The target is an AMP-binding enzyme from Mycobacterium marinum, possibly a single domain of it.

Target sequence: QYLGRADEQVKIRGYRIECGEVTAALTALDGVEQAIVIARDDTPGQPRLVAYYTTTSGTRLDTTDIRTSLSQVLPPYMVPAAFIEIDQLPL

Starting nanobody (the binder, numbered sequentially along its chain): QVQLQESGGGLVQAGDSLRLSCTTSGSTSGVIAMGWFRQAPGEEREFGASIFLDGSTNYADSVKGRFTISRDNAKNTVYLQMNSLKAEDTAVYYCAADRPDLEDLDRVDYYWGQGTQVTVSS

Structure prediction before any mutation:
Amino acid sequence: QYLGRADEQVKIRGYRIECGEVTAALTALDGVEQAIVIARDDTPGQPRLVAYYTTTSGTRLDTTDIRTSLSQVLPPYMVPAAFIEIDQLPL
Amino acid sequence: QVQLQESGGGLVQAGDSLRLSCTTSGSTSGVIAMGWFRQAPGEEREFGASIFLDGSTNYADSVKGRFTISRDNAKNTVYLQMNSLKAEDTAVYYCAADRPDLEDLDRVDYYWGQGTQVTVSS
Repeated sequence: QYLGRADEQVKIRGYRIECGEVTAALTALDGVEQAIVIARDDTPGQPRLVAYYTTTSGTRLDTTDIRTSLSQVLPPYMVPAAFIEIDQLPL
Repeated sequence: QVQLQESGGGLVQAGDSLRLSCTTSGSTSGVIAMGWFRQAPGEEREFGASIFLDGSTNYADSVKGRFTISRDNAKNTVYLQMNSLKAEDTAVYYCAADRPDLEDLDRVDYYWGQGTQVTVSS
């Protein structure tokens, strides 16, 4: 199971963010099987969190619902800017 | 592969407006951001504007307030509306797509179009 790097810290808009904390919140949601959260700098020098996730077999999740659920447990600056469903995480 | 095709460049007068278009094709799954960069003769390619998957935008200070990036998902097209053009806006404008490679997260390579020339005469 891929959990991302638990010790990775990134700085987004002046906040220090543990990507592992965001990943843990995402995998705790019903229907999410695995997740990775990365910081991506779309240019220049303004990183944003991007979440990649897999779903349990037969499950489809609306990204709006995922964002709403995370907003209930994470402060706004920790909620990823994008959620991308994939078939499997790379090793 | 993501393929990008720019259009809309040309010769205009200072103060004029111009709208660039960038149409995407191929495998666009995983693209998280689209943007415009520009390169003046003898200079390095520089960031102009970007639009992220969530619709949020970012602009270089030199174009903020004058340029607007937008997206039409039905047409797979990103636009750059350029108003109040100045001679210093003369450059080749490149469309770019950010599609991260999850097997190599340290890689920061964008997909690029061929560029479209914008020339602003004073």

All structures and outcomes here come from structure prediction, and no binding was measured.

The first step is D54N, in CDR2. The binder's Asp54 forms a salt bridge with the target's Arg48 and rests against Ala81. Predicted affinity decreases sharply, and the variant cannot be placed on the target with confidence. Asparagine keeps the size of aspartate but drops its charge, so the starting design probably depends on the attraction to Arg48. It remains the working design.

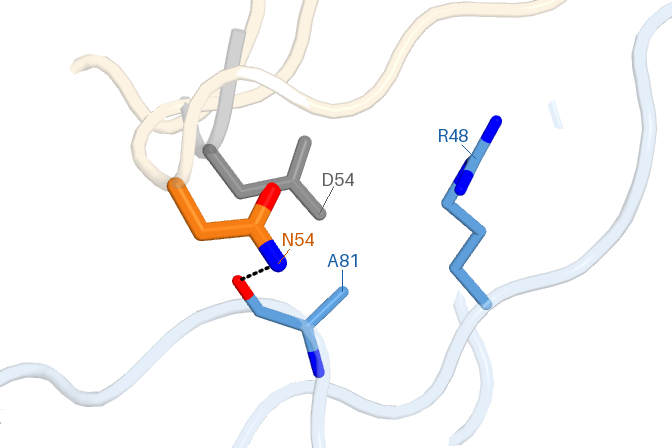
D54N beside target Arg48 and Ala81, with the old side chain in gray, the new one in orange and target residues in blue. Here and below, any dashes link polar atoms that lie close in one sampled model; the text follows the consensus of the predictions, so the two can differ.

Next is I32M+L105V. Ile32 in CDR1 lies against the target's Arg40 and Val50, and Leu105 in CDR3 against the target's Ile38. The pair ranks far worse, with no reliable binding mode, and is dropped. Methionine is more flexible than isoleucine and valine is shorter than leucine; either could loosen the nonpolar fit, but their effects cannot be separated.

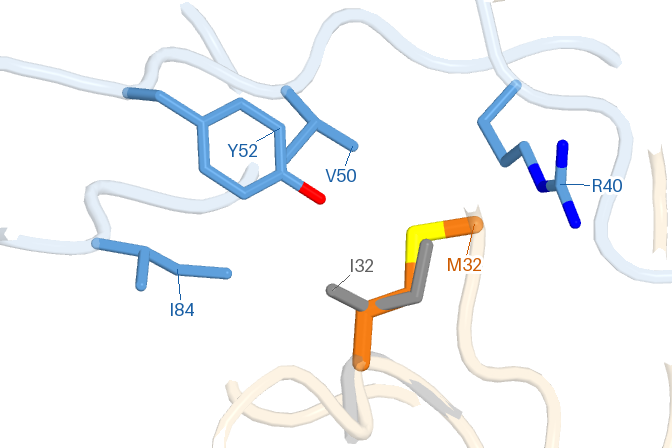
I32M, laid onto the earlier design's pose, with target Arg40, Val50, Tyr52 and Ile84.

F52W replaces a CDR2 phenylalanine that touches the target's Asp42, Arg48, Ala81 and Ala82. Predicted affinity increases, and this becomes the working design. Trp52 gives up Ala82 but reaches Arg40 and hydrogen bonds to Asp42. Around it, the binder's Ile32 picks up Ala82, the backbone of Asp54 bonds to that of Ala81, and the backbone of Thr57 bonds to Arg48. The indole likely suits this site because it offers both a broad face for the arginines and an NH donor for the aspartate, which phenylalanine lacks.

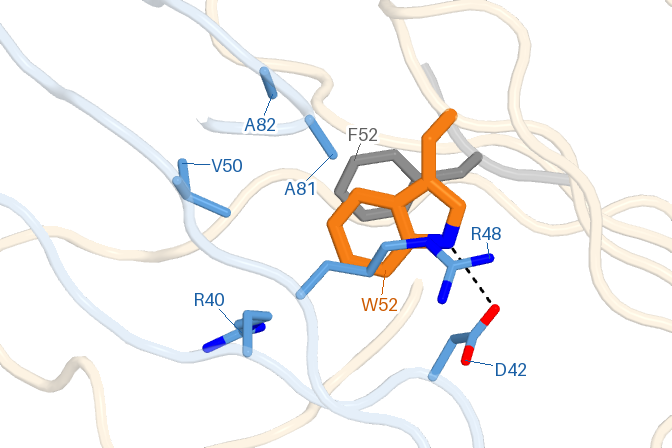
F52W among target Arg40, Asp42, Arg48, Val50, Ala81 and Ala82.

I32F changes the isoleucine that now sits among the target's Arg40, Val50, Ala82 and Ile84. The result is a poorer predicted binder and is set aside. Phe32 keeps these partners except Ala82. The binder's Pro100 shifts from Arg40 to the target's Tyr52, Leu102 leaves Ile86, and Thr57 loses its bond to Arg48. The ring seems to displace its neighbors in a space that isoleucine already fills.

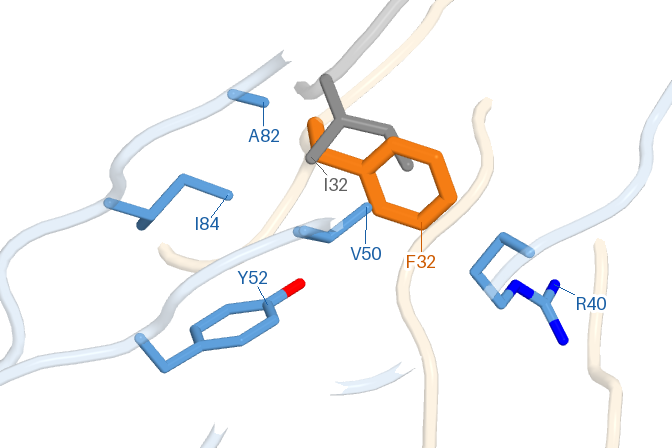
I32F with target Arg40, Val50, Tyr52, Ala82 and Ile84.

P100E+L105A alters CDR3. Pro100 leans on the target's Arg40, while Leu105 touches Tyr2 and Ile38 and hydrogen bonds to Arg40 through its backbone. Predicted affinity decreases steeply, leaving no trustworthy pose, so neither replacement is kept. Losing proline may relax the loop, and alanine removes most of a hydrophobic side chain. Either could outweigh any attraction between glutamate and Arg40.

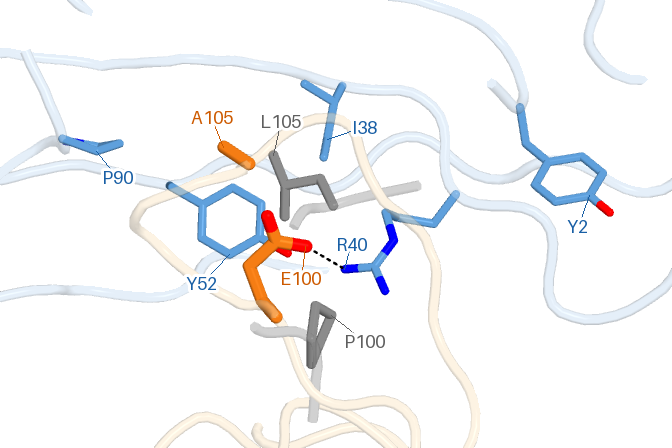
P100E+L105A near target Tyr2, Ile38, Arg40, Tyr52 and Pro90.

R107K swaps a CDR3 arginine whose contact is a backbone hydrogen bond to the target's Arg40. The variant ranks about the same, and the working design stands. Lys107 makes the same bond, though the binder's Leu105 slips off Tyr2. A main-chain contact plausibly tolerates a change of side chain, especially one that preserves the charge.

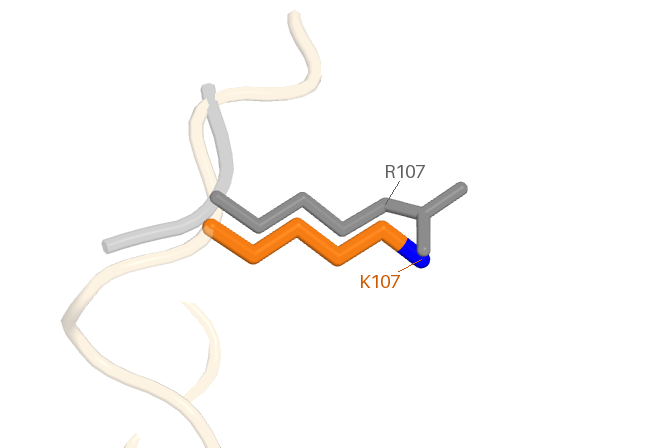
Close-up of R107K, with no target residue near enough to be drawn.

In P100D+L105F, the residues replaced are again the proline against the target's Arg40 and the leucine beside Tyr2, Ile38 and Arg40. This is a much poorer predicted binder, too uncertain in position to assign contacts, and it is discarded. Phenylalanine preserves hydrophobicity but may be the wrong shape. Both paired changes at these positions also trade proline for an acid, so that alone could account for the losses.

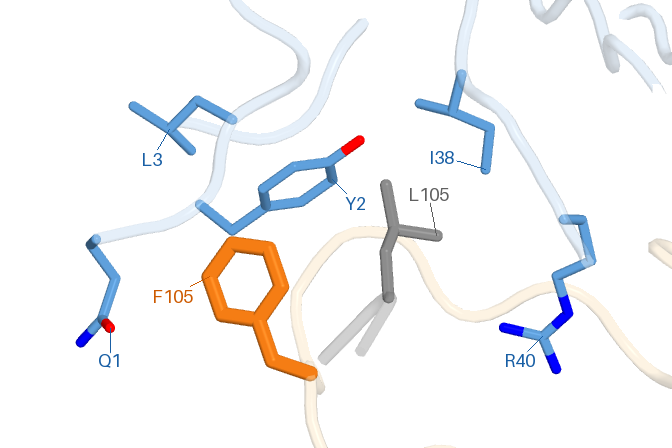
L105F, laid onto the earlier design's pose, with target Tyr2, Leu3, Ile38 and Arg40.

V108Y replaces a CDR3 valine that only grazes the target's Arg40. It ranks better and is carried forward alongside F52W. Tyr108 lies against Arg40 and Asp41 and hydrogen bonds to the backbone of Asp41, while the binder's Leu105 loses Tyr2. The longer aromatic side chain apparently covers surface that valine cannot reach, with a hydroxyl suited to this polar edge.

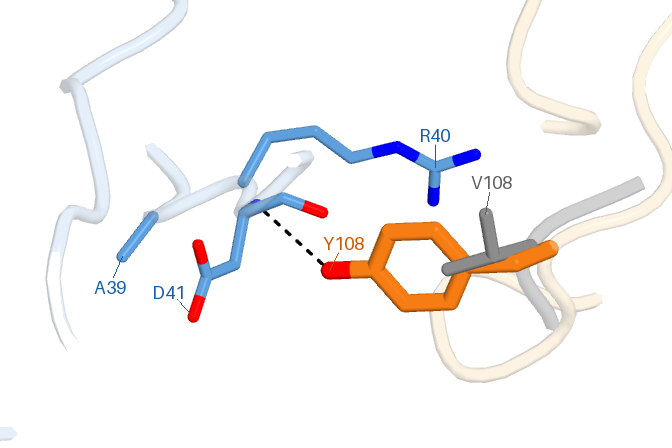
V108Y beside target Ala39, Arg40 and Asp41.

The next step, D106Y, replaces a CDR3 aspartate that forms a salt bridge with the target's Arg5. Predicted affinity is essentially unchanged, and the replacement is not adopted. Tyr106 contacts Arg5, Glu8 and Ile38 and hydrogen bonds to Glu8. Elsewhere the binder's Leu105 gains the target's Tyr52, but Leu102 loses Pro90. The new contacts may simply offset those given up.

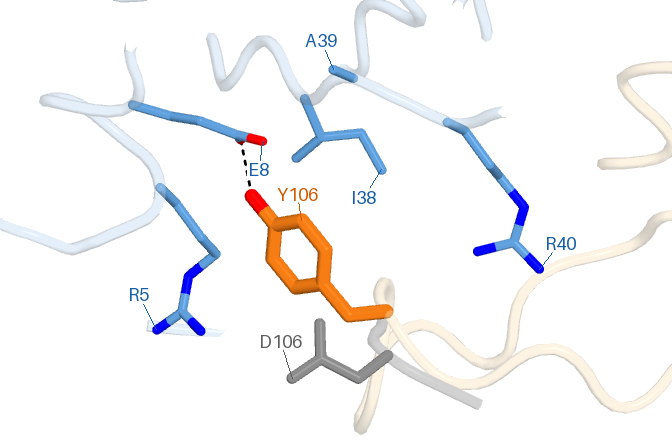
D106Y with target Arg5, Glu8, Ile38, Ala39 and Arg40.

G30L+D106Y changes Gly30 in CDR1, at the very edge of the target's Ile84, together with the aspartate paired with Arg5. The combination ranks far worse and is dropped. Leu30 merely brushes Ile84 and Ile86, and Tyr106 meets Gly4, Arg5 and Ile38 without the bond to Glu8. The binder's Leu102 and Leu105 lose Pro90 and Ile38, respectively. Since D106Y alone is neutral, suspicion falls on Leu30 or on the combination.

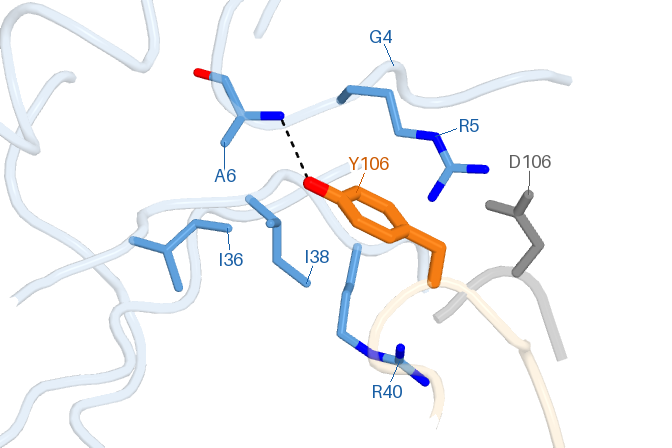
D106Y with target Gly4, Arg5, Ala6, Ile36, Ile38 and Arg40.

D98Q+Y110W follows, both in CDR3. Asp98 makes a salt bridge to the target's Arg40, and Tyr110 has only glancing contact with Asp42. There is a large decrease in predicted affinity, no dependable complex emerges, and the working design is retained. Neutralizing the partner of Arg40 is a likely cause, although the bulkier tryptophan cannot be ruled out.

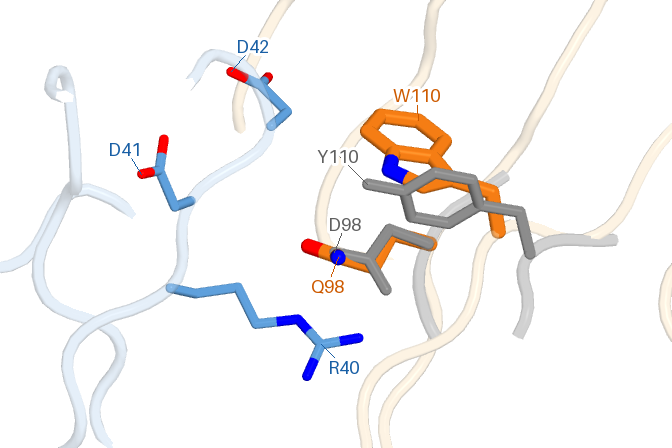
D98Q+Y110W, laid onto the earlier design's pose, with target Arg40, Asp41 and Asp42.

G30L alone tests the glycine at the fringe of the target's Ile84. It gives a poorer predicted binder and is not kept. Leu30 again only skims Ile84 and Ile86. The binder's Ile32 loses Ala82, although Ser50, Leu53 and Asn58 gain contacts. Glycine may permit a CDR1 shape that leucine disturbs while adding little buried surface. The loss is smaller than with D106Y, so those replacements seem to combine badly.

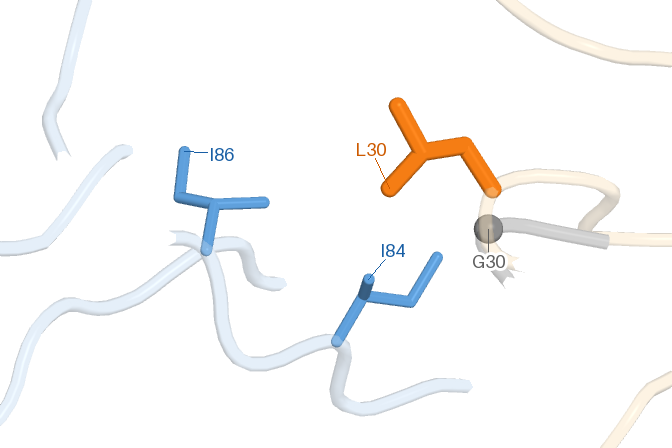
G30L near target Ile84 and Ile86.

L53Q+R107S replaces Leu53 in CDR2, which rests on the target's Ala82, and Arg107, whose backbone bonds to Arg40. Predicted affinity increases, and both join the working design. Gln53 still touches Ala82 and adds hydrogen bonds to Arg67, in a target helix, and to the backbone of Phe83. Ser107 preserves the bond to Arg40. The amide can satisfy polar groups that leucine cannot, but removing a positive charge near Arg40 could also help, and neither replacement is tested alone.

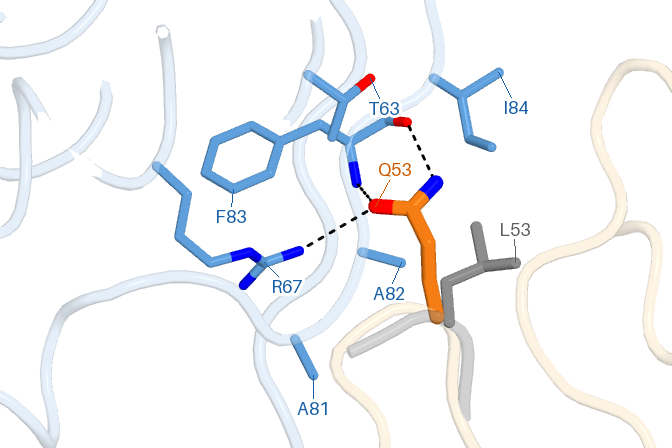
L53Q with target Thr63, Arg67, Ala81, Ala82, Phe83 and Ile84.

For N58D+D106Y, the outgoing residues are Asn58 in CDR2, hydrogen bonded to the target's Asp42 and Arg48, and Asp106, which now touches Tyr2. The ranking hardly moves, and neither is adopted. Asp58 contacts Gln46 and forms a salt bridge with Arg48, Tyr106 touches Tyr2 and Ile38, and the binder's Asp54 pairs with Arg67. However, the binder's Phe47, Ser50 and position 58 all lose Asp42, and Asp98 comes close to that like charge. Gains at the arginines may be cancelled around the target's aspartate.

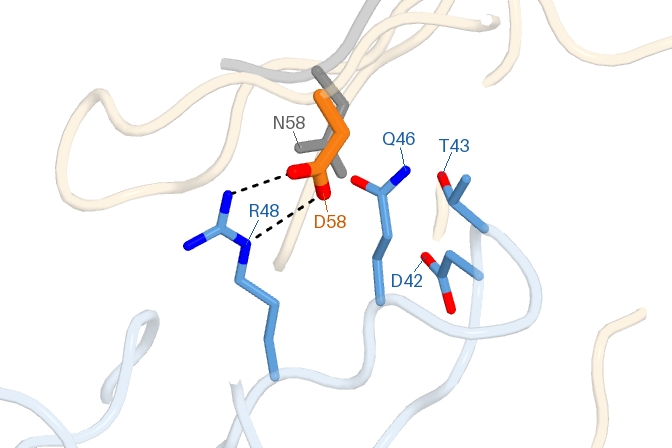
N58D among target Asp42, Thr43, Gln46 and Arg48.

G30L+I32F combines CDR1 replacements at the glycine bordering the target's Ile84 and the isoleucine among Arg40, Val50, Ala82 and Ile84. The variant ranks worse and is left behind. Leu30 now makes fuller contact with Ile84, but Phe32 misses Ala82, and Arg40 loses both its salt bridge with the binder's Asp98 and its contact with Pro100. Added bulk in CDR1 appears to unseat CDR3.

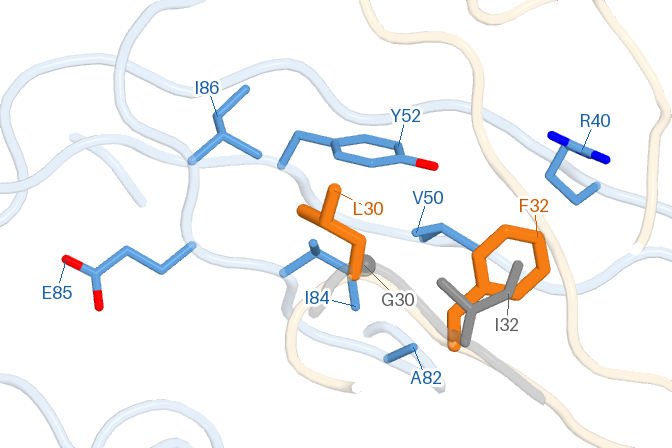
G30L+I32F with target Arg40, Val50, Tyr52, Ala82, Ile84 and Ile86.

I32F is then tried alone on the current working design, where Ile32 still touches the target's Arg40, Val50, Ala82 and Ile84. Predicted affinity decreases, so isoleucine stays. Phe32 once more loses Ala82, the binder's Pro100 moves from Arg40 to the target's Tyr52, and Leu102 leaves Tyr52 and Ile86. The recurring displacement of Pro100 supports the idea that the ring crowds this site.

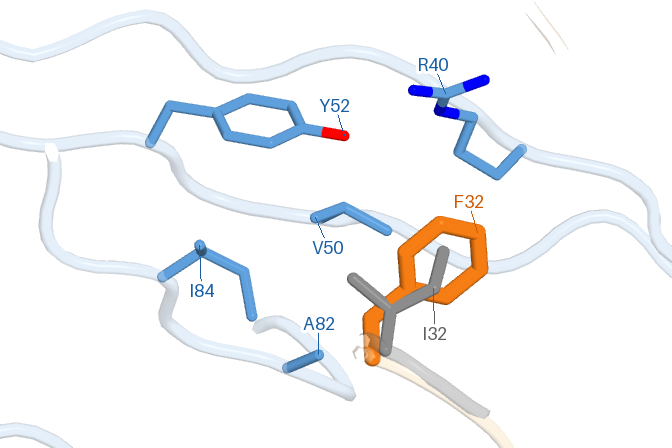
I32F surrounded by target Arg40, Val50, Tyr52, Ala82 and Ile84.

D106Y also returns by itself, replacing the aspartate against the target's Tyr2. It is neither a better nor a poorer predicted binder, and Asp106 is retained. Tyr106 keeps Tyr2 and adds Ile38, with no other contacts changing. The shifting partners of position 106 across these models suggest a peripheral site where extra contact is worth little.

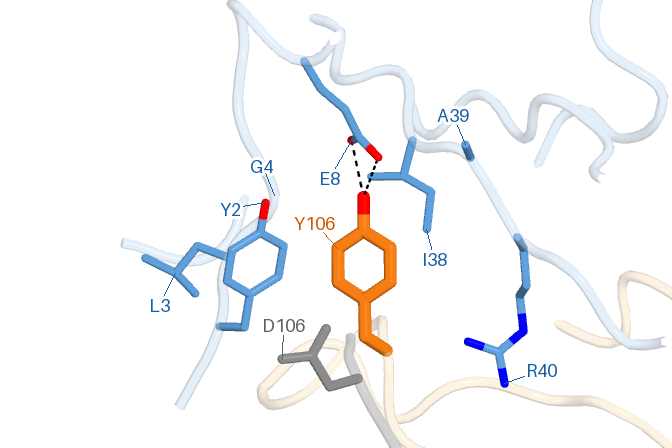
D106Y with target Tyr2, Leu3, Gly4, Glu8, Ile38 and Arg40.

G30L+E103R changes two marginal residues, Gly30 near the target's Ile84 and Glu103 in CDR3 near Pro90. The pair ranks worse and is not carried forward. Leu30 only grazes Ile84 and Glu85, and Arg103 remains at the edge of Pro90. The binder's Leu102 loses the target's Tyr52, and Leu105 trades Ile38 for Pro90. Given its earlier effect alone, G30L is the likelier cause.

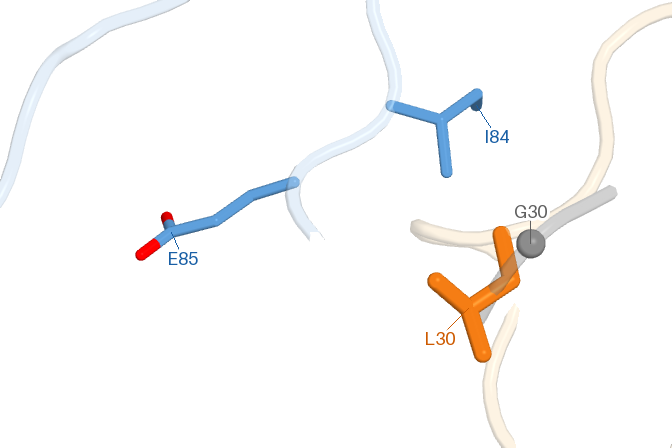
G30L near target Ile84 and Glu85.

E103R on its own reverses the charge of the glutamate that brushes the target's Pro90. Predicted affinity holds about level, and the working design is unchanged. Arg103 sits more fully against Pro90 but finds no charged partner, which may explain the indifference. This also points to Leu30 as the main liability in the previous step.

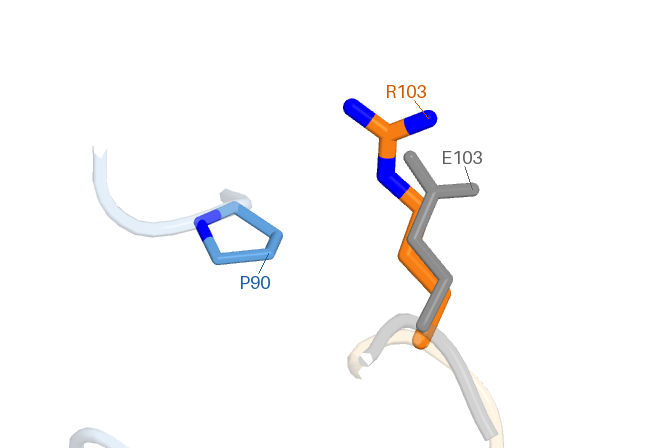
E103R beside target Pro90.

The best design overall carries F52W+L53Q+R107S+V108Y. It ranks far better than the starting nanobody, and its interface is predicted with confidence.

Final sequence: QVQLQESGGGLVQAGDSLRLSCTTSGSTSGVIAMGWFRQAPGEEREFGASIWQDGSTNYADSVKGRFTISRDNAKNTVYLQMNSLKAEDTAVYYCAADRPDLEDLDSYDYYWGQGTQVTVSS

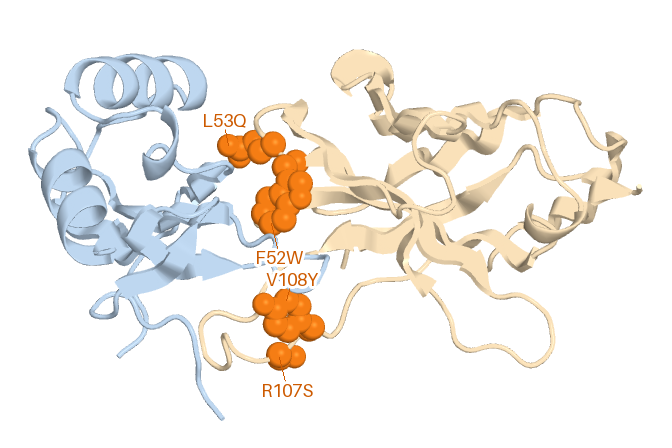
The whole final complex, with the target in pale blue, the binder in pale orange and the side chains that differ from the start as orange spheres.

The predictions favor a binder that surrounds the target's Arg40, Asp42 and Arg48. Arg40 is met by an acid at binder position 98, Pro100, the backbones of residues 105 and 107, and aromatic rings at 52 and 108. Tryptophan at 52 also donates a hydrogen bond to Asp42, within a polar network where Ser50, Ser56, Thr57 and Asn58 engage Asp42 or Arg48. Aspartate is preferred to asparagine at 54, at least in the starting design. Glutamine at 53 reaches Arg67 and the Phe83 backbone, and is favored together with serine at 107.

On the target's hydrophobic surface, the favored design keeps aliphatic side chains: Ile32 against Val50, Ala82 and Ile84, Leu102 against Tyr52, Ile86 and Pro90, and Leu105 against Tyr2 and Ile38. The models disfavor leucine in place of Gly30 and phenylalanine at 32. Replacing Asp98, Pro100 or Leu105 also looks risky, though each was changed only in pairs. Arginine at 103 and tyrosine at 106 are tolerated individually, but their added contacts bring no predicted gain.